# Side-chain replacements in a minibinder against a bacterial DUF3781 domain-containing protein

The site on this bacterial DUF3781 domain-containing protein posed a mixed chemical problem. Exposed methionine and isoleucine side chains lay among hydroxyls, amides and charges of both signs, so a binder had to cover nonpolar surface without leaving buried polar groups unpaired.

Target sequence: MNQTEKSNCDLLNNLEKIHTTEMGVDRIRKNLRLDSGVSDVVDFCKKKISTAECKIYRQGKNWYCEVDGMKITVNAYSYTIITAHRM

Starting minibinder, 85 residues: SDEEEIEEILATFPKKQREDVIWLALAADETPSFEEDVEELFEKHKRAGADVGLLRRLLRLIFRPDPRLRRRAMRAILRFERRHQ

Predicted starting complex, target first:
């Protein structure tokens, strides 16, 4: 997705709504092997989603964000980060 | 209806506990670890003193074999979440 398309992307226009739950945080930390140096997992994910190289696409009910060898999945209706994992 | 019962049961859980149930519903198709996630959810609720039987009932209502019923359950969950934010 190029810069012009990213300015029209619903996910990027709603970054402030992105959130997750305690179970979601635990799974993201486990799957990505994030240590205590990353104190805010949601902020970490939001920064990755915001990078210019992030490939963002919608499939069904979810946004999929591919960046830095990882895939972040966000529900398109609630903006809940479901999971993240290395590709 | 199943939808009404889902919302009624969700309303009985503390906010953090119902958020984790909502997360599980969203994650079911997206992770290879669903069975482990379910076990962890039950253990977490049990440690918090929650009604495990009610949790089991809730998960049965959400995770129906019929995809049509699962979509209706998902709508109810998302409606509840929007109302209780």
């Amino acid at each position: 997705m190029n810069q012009t398309e990213k300015s029209n992307c619903d996910l990027l226009n709603n970054l402030e709504k992105i959130h997750t739950t305690e179970m979601g945080v635990d799974r993201i930390r486990k799957n990505l092997r994030l240590d205590s140096g990353v104190s805010d997992v949601v902020d970490f994910c939001k920064k990755k989603i915001s990078t210019a190289e992030c490939k963002i696409y919608r499939q069904g009910k979810n946004w999929y964000c591919e960046v830095d060898g990882m895939k972040i999945t966000v529900n398109a209706y609630s903006y809940t980060i479901i999971t993240a994992h290395r590709m | 209806s199943d939808e009404e019962e889902i919302e009624e049961i969700l309303a009985t859980f503390p906010k953090k506990q119902r958020e984790d149930v909502i997360w599980l519903a969203l994650a079911a198709d997206e992770t290879p670890s669903f069975e482990e996630d379910v076990e962890e959810l039950f253990e977490k609720h049990k440690r918090a003193g929650a009604d495990v039987g009610l949790l089991r009932r809730l998960l049965r209502l959400i995770f129906r074999p019929d995809p049509r019923l699962r979509r209706r359950a998902m709508r109810a969950i998302l409606r509840f979440e929007r109302r209780h934010q």

Nothing was tested at the bench, and all structures and binding outcomes came from computation. Below, target residues are marked as such, and all others belong to the binder.

In the starting model, binder helix 2 laid Trp23 against target Thr21, Met23, Gly24 and Arg27, and Leu26 against target Asn75, Thr80 and Ile82. Helix 3 brought charged side chains to target Glu22 and Arg27. Each mutant was made from, and compared with, the working design, meaning the best sequence up to that point.

## Asp51 to Asn and Glu81 to Phe

Changing Asp51 to Asn and Glu81 to Phe was predicted to be neutral, and the starting sequence remained the working design. Loop position 51 had no lasting contact with the target in either form. In helix 5, Glu81 had only grazed target His19, Ser78 and Thr80. The phenyl ring rested against the histidine and serine, without evident benefit.

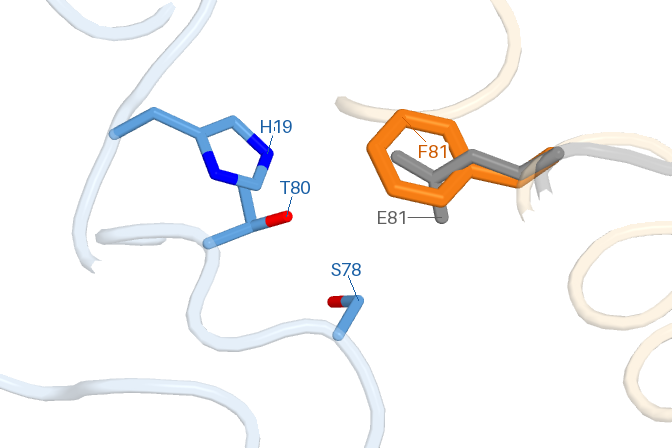
Glu81 to Phe beside target His19, Ser78 and Thr80, with the old side chain gray, the new one orange and target residues blue. Here and below, any dashes link polar atoms that lie close in one sampled model; the text counts only contacts that most of the models share.

## Asp20 to His and Glu30 to Ile

Predicted binding was essentially unchanged by Asp20 to His and Glu30 to Ile, both in helix 2, and neither was kept. His20 stayed against target Met23, giving up a hydrogen bond to its backbone but removing a negative charge near target Glu22. Ile30 still touched target Ile82 but could not reproduce the hydrogen bonds to target Asn62 and Tyr64. Relief of repulsion may have offset these losses, or the bonds may have contributed little.

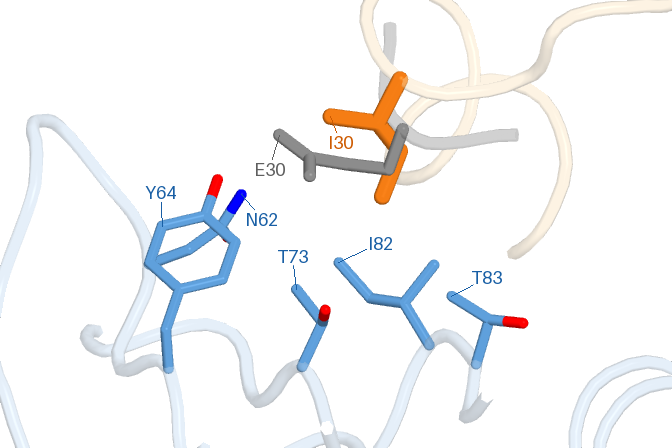
Glu30 to Ile, with target Asn62, Tyr64, Thr73, Ile82 and Thr83.

## Leu26 to Ala and Glu40 to Arg

Predicted affinity fell sharply with Leu26 to Ala and Glu40 to Arg, and the mutant was discarded. The short Ala26 reached target Ile82 but no longer target Asn75 or Thr80. In helix 3, Arg40 gained a salt bridge to target Asp26 while turning the former bridge to target Arg27 into a meeting of like charges. Either the lost packing or the new repulsion could have been responsible.

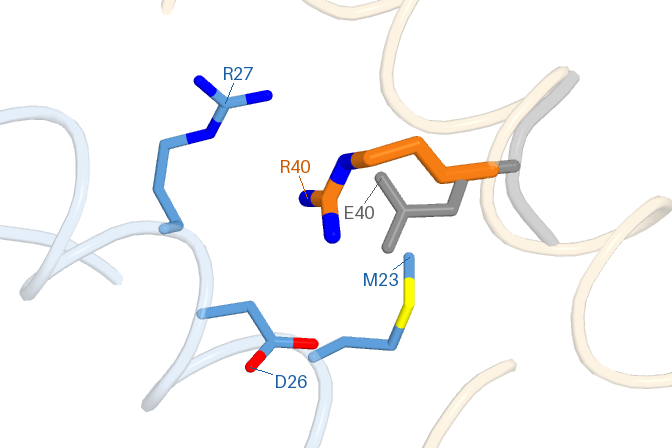
Glu40 to Arg, with target Met23, Asp26 and Arg27.

## Pro14 to Ser and Glu40 to Ala

Pro14 to Ser with Glu40 to Ala was predicted to strengthen binding, and this mutant became the working design. Loop residue 14 formed no persistent contact before or after. Ala40 lost the salt bridge to target Arg27 and only brushed target Met23, but it removed an acid from beside target Asp26. Meanwhile Glu36 paired with target Arg27 and Lys30, and Leu41 settled against target Met23. The small side chain may have let its neighbours engage, although its effect was not separated from that of Ser14.

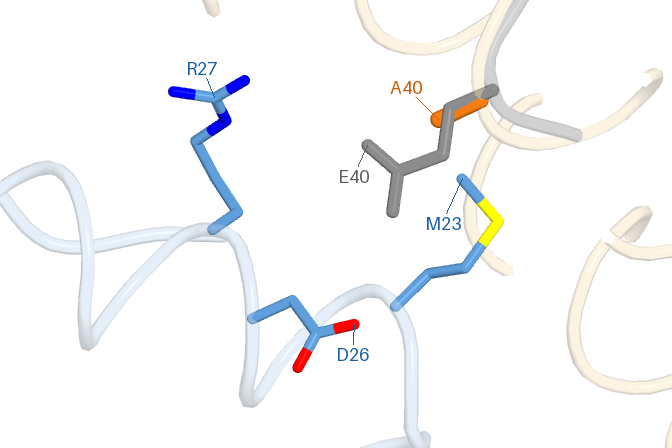
Glu40 to Ala, with target Met23, Asp26 and Arg27.

## Trp23 to Ile and Glu30 to His

The helix 2 replacements Trp23 to Ile and Glu30 to His were predicted to be strongly deleterious and were dropped. The mutant could not be placed reliably on the target, so its contacts were unknown. Trp23 had spanned target Thr21, Met23, Gly24 and Arg27 and hydrogen-bonded to the backbone of target Ile82, while Glu30 had bonded to target Asn62 and Tyr64. Isoleucine lacks both the broad face and the NH donor of an indole, which made it a plausible cause.

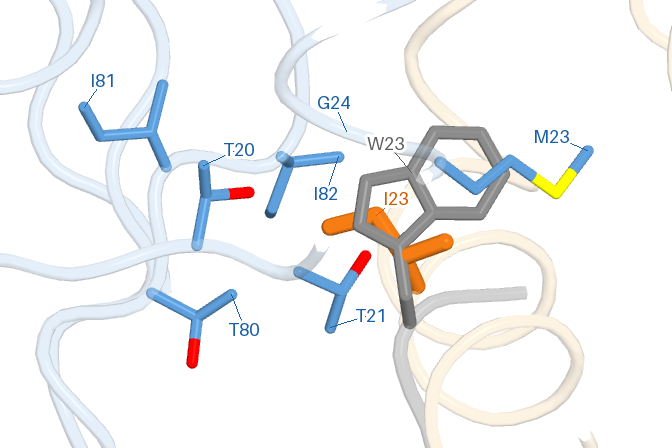
Trp23 to Ile, with target residues including Thr21, Met23, Gly24 and Ile82.

## Lys16 to Arg and Leu26 to Tyr

With Lys16 to Arg and Leu26 to Tyr, predicted binding was greatly reduced, and the working design stood. Arg16, in helix 2, preserved the salt bridge to target Glu22 but not the packing against it. Tyr26 exchanged contact with target Thr80 for a hydrogen bond to target Ser78. A long, rigid phenol may have fitted this patch less well than leucine, though the arginine could have shared the blame.

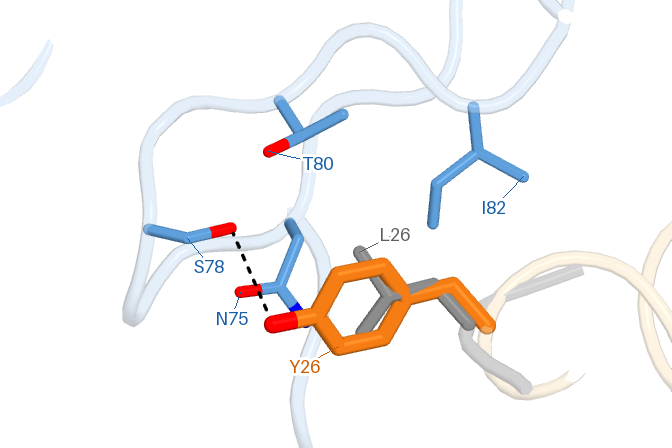
Leu26 to Tyr, with target Asn75, Ser78, Thr80 and Ile82.

## Glu36 to Leu and Asp37 to Leu

Converting Glu36 to Leu and Asp37 to Leu was predicted to weaken binding severely, so both helix 3 acids were retained. Glu36 had formed salt bridges with target Arg27 and Lys30, and Asp37 with target Arg27. Leu36 held no stable contact, and Leu37 merely skimmed target Met23 and Arg27. The basic patch had apparently lost its countercharges and received little packing in return.

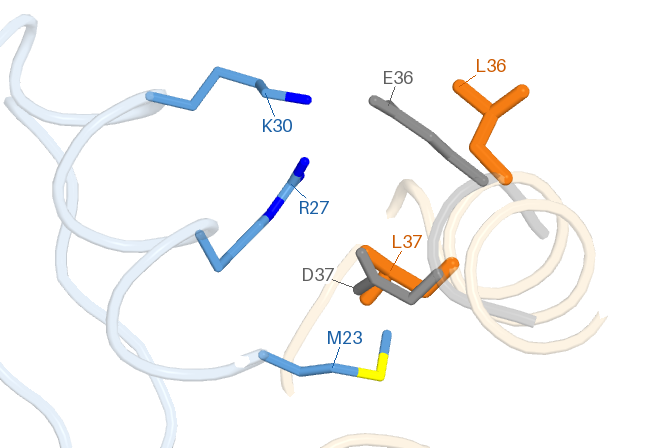
Glu36 to Leu and Asp37 to Leu, with target Met23, Arg27 and Lys30.

## Asp20 to Leu and Lys44 to Gly

A large fall in predicted affinity followed Asp20 to Leu and Lys44 to Gly, and neither was carried forward. Leu20 kept contact with target Met23 and added target Thr21, but Gly44 abolished a salt bridge to target Glu22. The bridge from Glu36 to target Lys30 also disappeared, as did packing by Lys16 and Glu19. Besides removing a charge, the flexible glycine may have loosened helix 3.

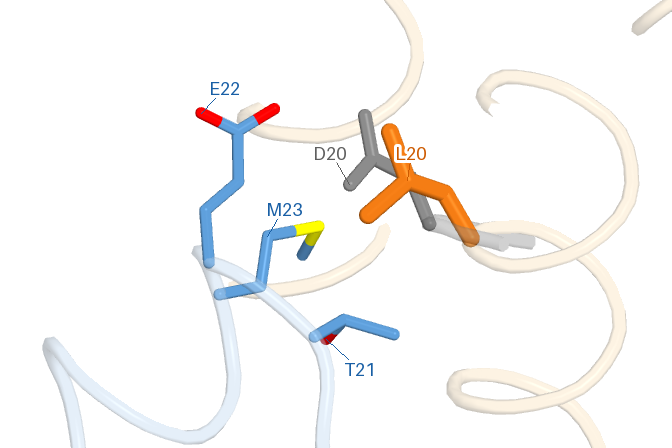
Asp20 to Leu, with target Thr21, Glu22 and Met23.

## Ser33 to His and Pro65 to Ser

Predicted binding was improved by the loop replacements Ser33 to His and Pro65 to Ser, and both entered the working design. Ser33 had hydrogen-bonded to target Arg27, whereas the larger imidazole lay against that arginine and bonded to target Asn31. Asp20 also gained a hydrogen bond to target Thr21, while Thr31 left target Thr83. Residue 65 had no regular target partner in either form, so His33 was the likelier, though unproven, contributor.

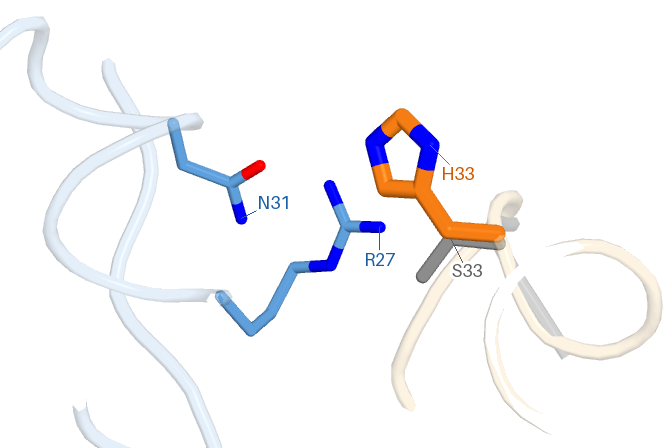
Ser33 to His, with target Arg27 and Asn31.

## Trp23 to Tyr and His33 to Glu

Trp23 to Tyr together with His33 to Glu was predicted to diminish binding markedly and was rejected. Tyr23 preserved the hydrogen bond to the backbone of target Ile82 and leaned on that residue, but no longer reached target Arg27. Glu33 touched the arginine but lost the bond to target Asn31. The smaller aromatic ring may have covered the site less fully, although the loop replacement could also have mattered.

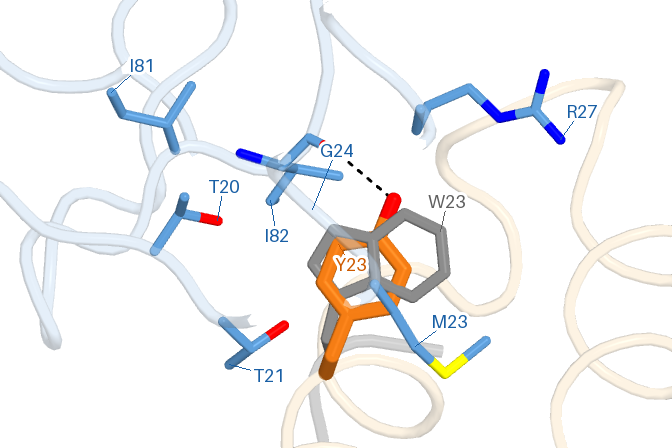
Trp23 to Tyr, with target residues including Thr21, Met23, Arg27 and Ile82.

## Trp23 to Leu and Glu36 to Asn

For Trp23 to Leu with Glu36 to Asn, predicted affinity fell steeply, and the mutant was set aside. No trustworthy bound arrangement emerged, so only the old contacts could be interpreted. Leucine could not supply the indole's hydrogen bond to target Ile82, and neutral asparagine could not form salt bridges with target Arg27 and Lys30. Both helices had probably lost part of their hold.

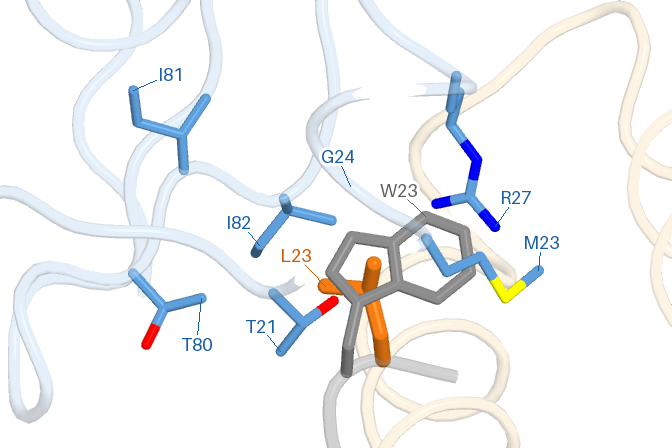
Trp23 to Leu, with target residues including Met23, Gly24, Arg27 and Ile82.

## Trp23 to Tyr and Ala40 to Leu

Combining Trp23 to Tyr and Ala40 to Leu was predicted to be highly deleterious, leaving the working design as it was. Tyr23 again kept the backbone hydrogen bond to target Ile82 and lost contact with target Arg27. Leu40 pressed more fully against target Met23 than alanine had. A similar loss with different accompanying replacements suggested that tyrosine was a poor substitute for tryptophan here.

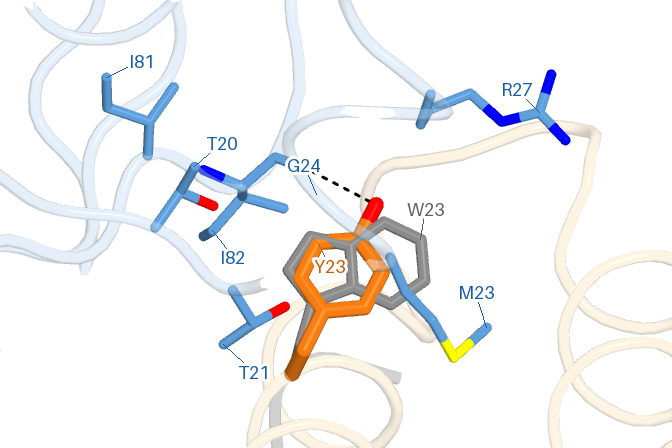
Trp23 to Tyr, with target residues including Thr21, Gly24, Arg27 and Ile82.

## Glu19 to Gln and Asp37 to Val

Predicted binding was much reduced by Glu19 to Gln and Asp37 to Val, which were not adopted. Gln19, in helix 2, lay against target Thr21 as the glutamate had. Val37 replaced the salt bridge to target Arg27 with only glancing contact. His33 also left that arginine, and Asp20 lost its hydrogen bonds to target Thr21 and Met23. These shifts suggested that Asp37 helped to position the surrounding interface.

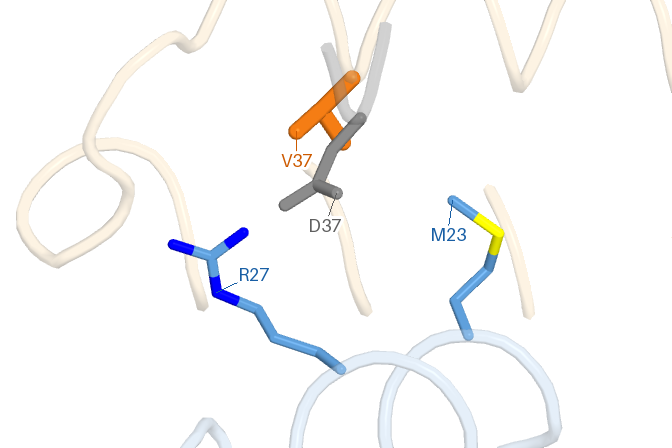
Asp37 to Val, with target Met23 and Arg27.

## Pro32 to Asp and Pro67 to Arg

Pro32 to Asp and Pro67 to Arg left predicted binding about the same, and the prolines were kept. Neither loop position 32 nor position 67 in helix 5 engaged the target consistently, before or after replacement. The new charges apparently found no partners across the interface.

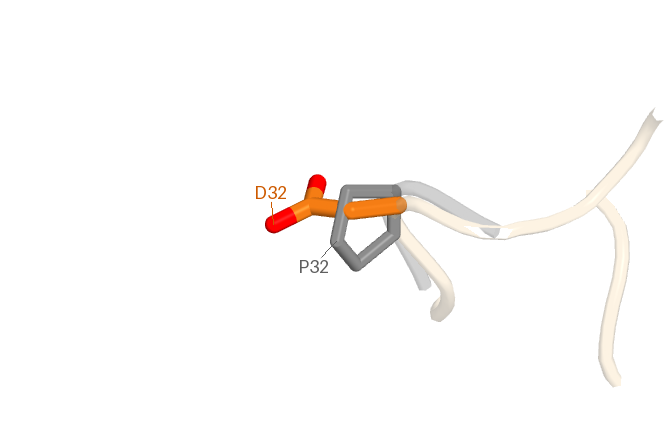
Pro32 to Asp, with no target residue near enough to be drawn.

## His33 to Asp and Ala50 to Val

The mutant carrying His33 to Asp and Ala50 to Val was predicted to bind more weakly and was not retained. Asp33 stayed against target Arg27 and added a salt bridge to it, but lost the hydrogen bond to target Asn31. Loop residue 50 made no lasting contact in either form. With Glu36 and Asp37 already paired to the arginine, another acid may have offered little.

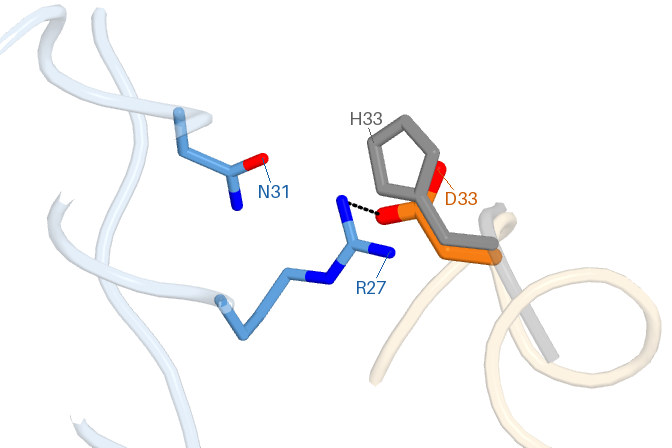
His33 to Asp, with target Arg27 and Asn31.

## His45 to Ile and His84 to Asn

His45 to Ile and His84 to Asn were together predicted to boost binding, and both joined the working design. Neither position, in helices 3 and 5 respectively, had a stable target contact before or after. Elsewhere, Asp20 gained a hydrogen bond to the backbone of target Glu22 and Lys44 met target Met23, while Lys16 lost its packing against target Glu22. Any effect was presumably indirect, and the contacts did not explain how it arose.

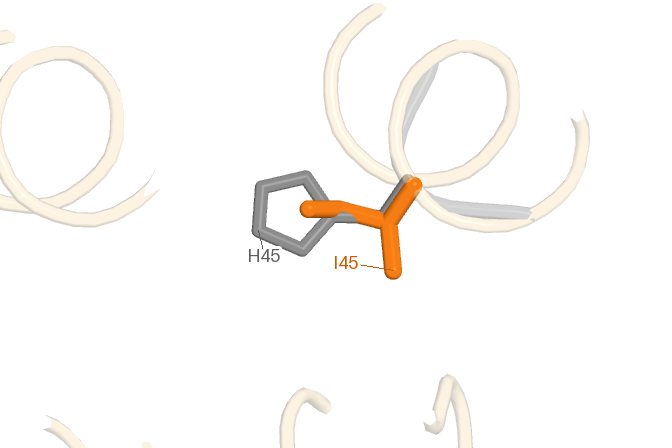
His45 to Ile, with no target residue close enough to appear.

## Lys16 to Met and Asp37 to Leu

Predicted affinity fell with Lys16 to Met and Asp37 to Leu, and both were discarded. Met16 lay against target Glu22 and Leu37 against target Arg27, each in place of a salt bridge. Asp20 also lost its bond to the backbone of target Glu22. As in the other mutants lacking Asp37, nonpolar contact appeared not to compensate for lost charge pairing.

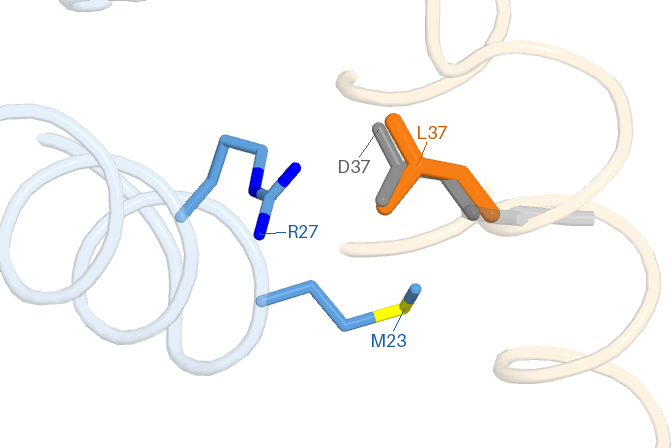
Asp37 to Leu, with target Met23 and Arg27.

## The final design

Best sequence overall: SDEEEIEEILATFSKKQREDVIWLALAADETPHFEEDVEALFEKIKRAGADVGLLRRLLRLIFRSDPRLRRRAMRAILRFERRNQ

This design carried Pro14 to Ser, Ser33 to His, Glu40 to Ala, His45 to Ile, Pro65 to Ser and His84 to Asn. Its predicted binding was greatly improved over the start, and its interface was modelled with confidence. Because replacements came in pairs, their individual contributions remained inferences.

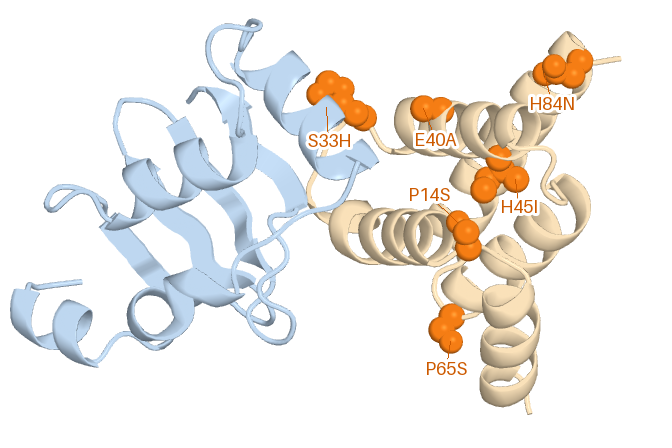
The whole final complex, with the target pale blue, the binder pale orange and side chains that differ from the start as orange spheres.

## What the predictions favored

The predictions favored a nonpolar centre bordered by complementary charges. At the centre, tryptophan at position 23 reached from target Thr21 and Met23 to target Arg27 while bonding to the backbone of target Ile82, and leucine at 26 covered target Asn75, Thr80 and Ile82. At the border, acids at 36 and 37 met the basic patch of target Arg27 and Lys30, and lysines at 16 and 44 paired with target Glu22.

The favored design also had a small, uncharged residue at 40 and histidine at 33, which stayed against target Arg27 although its bond to target Asn31 was absent from the final model. Asp20 and Glu30 supplied hydrogen bonds, but tolerated joint replacement by histidine and isoleucine.

The predictions argued against shrinking Trp23, even to another aromatic residue, making Leu26 much smaller or larger, and placing an acid at 33. They likewise disfavored exchanging the charges at 16, 36, 37 and 44 for neutral residues, even where the new side chain still touched the target.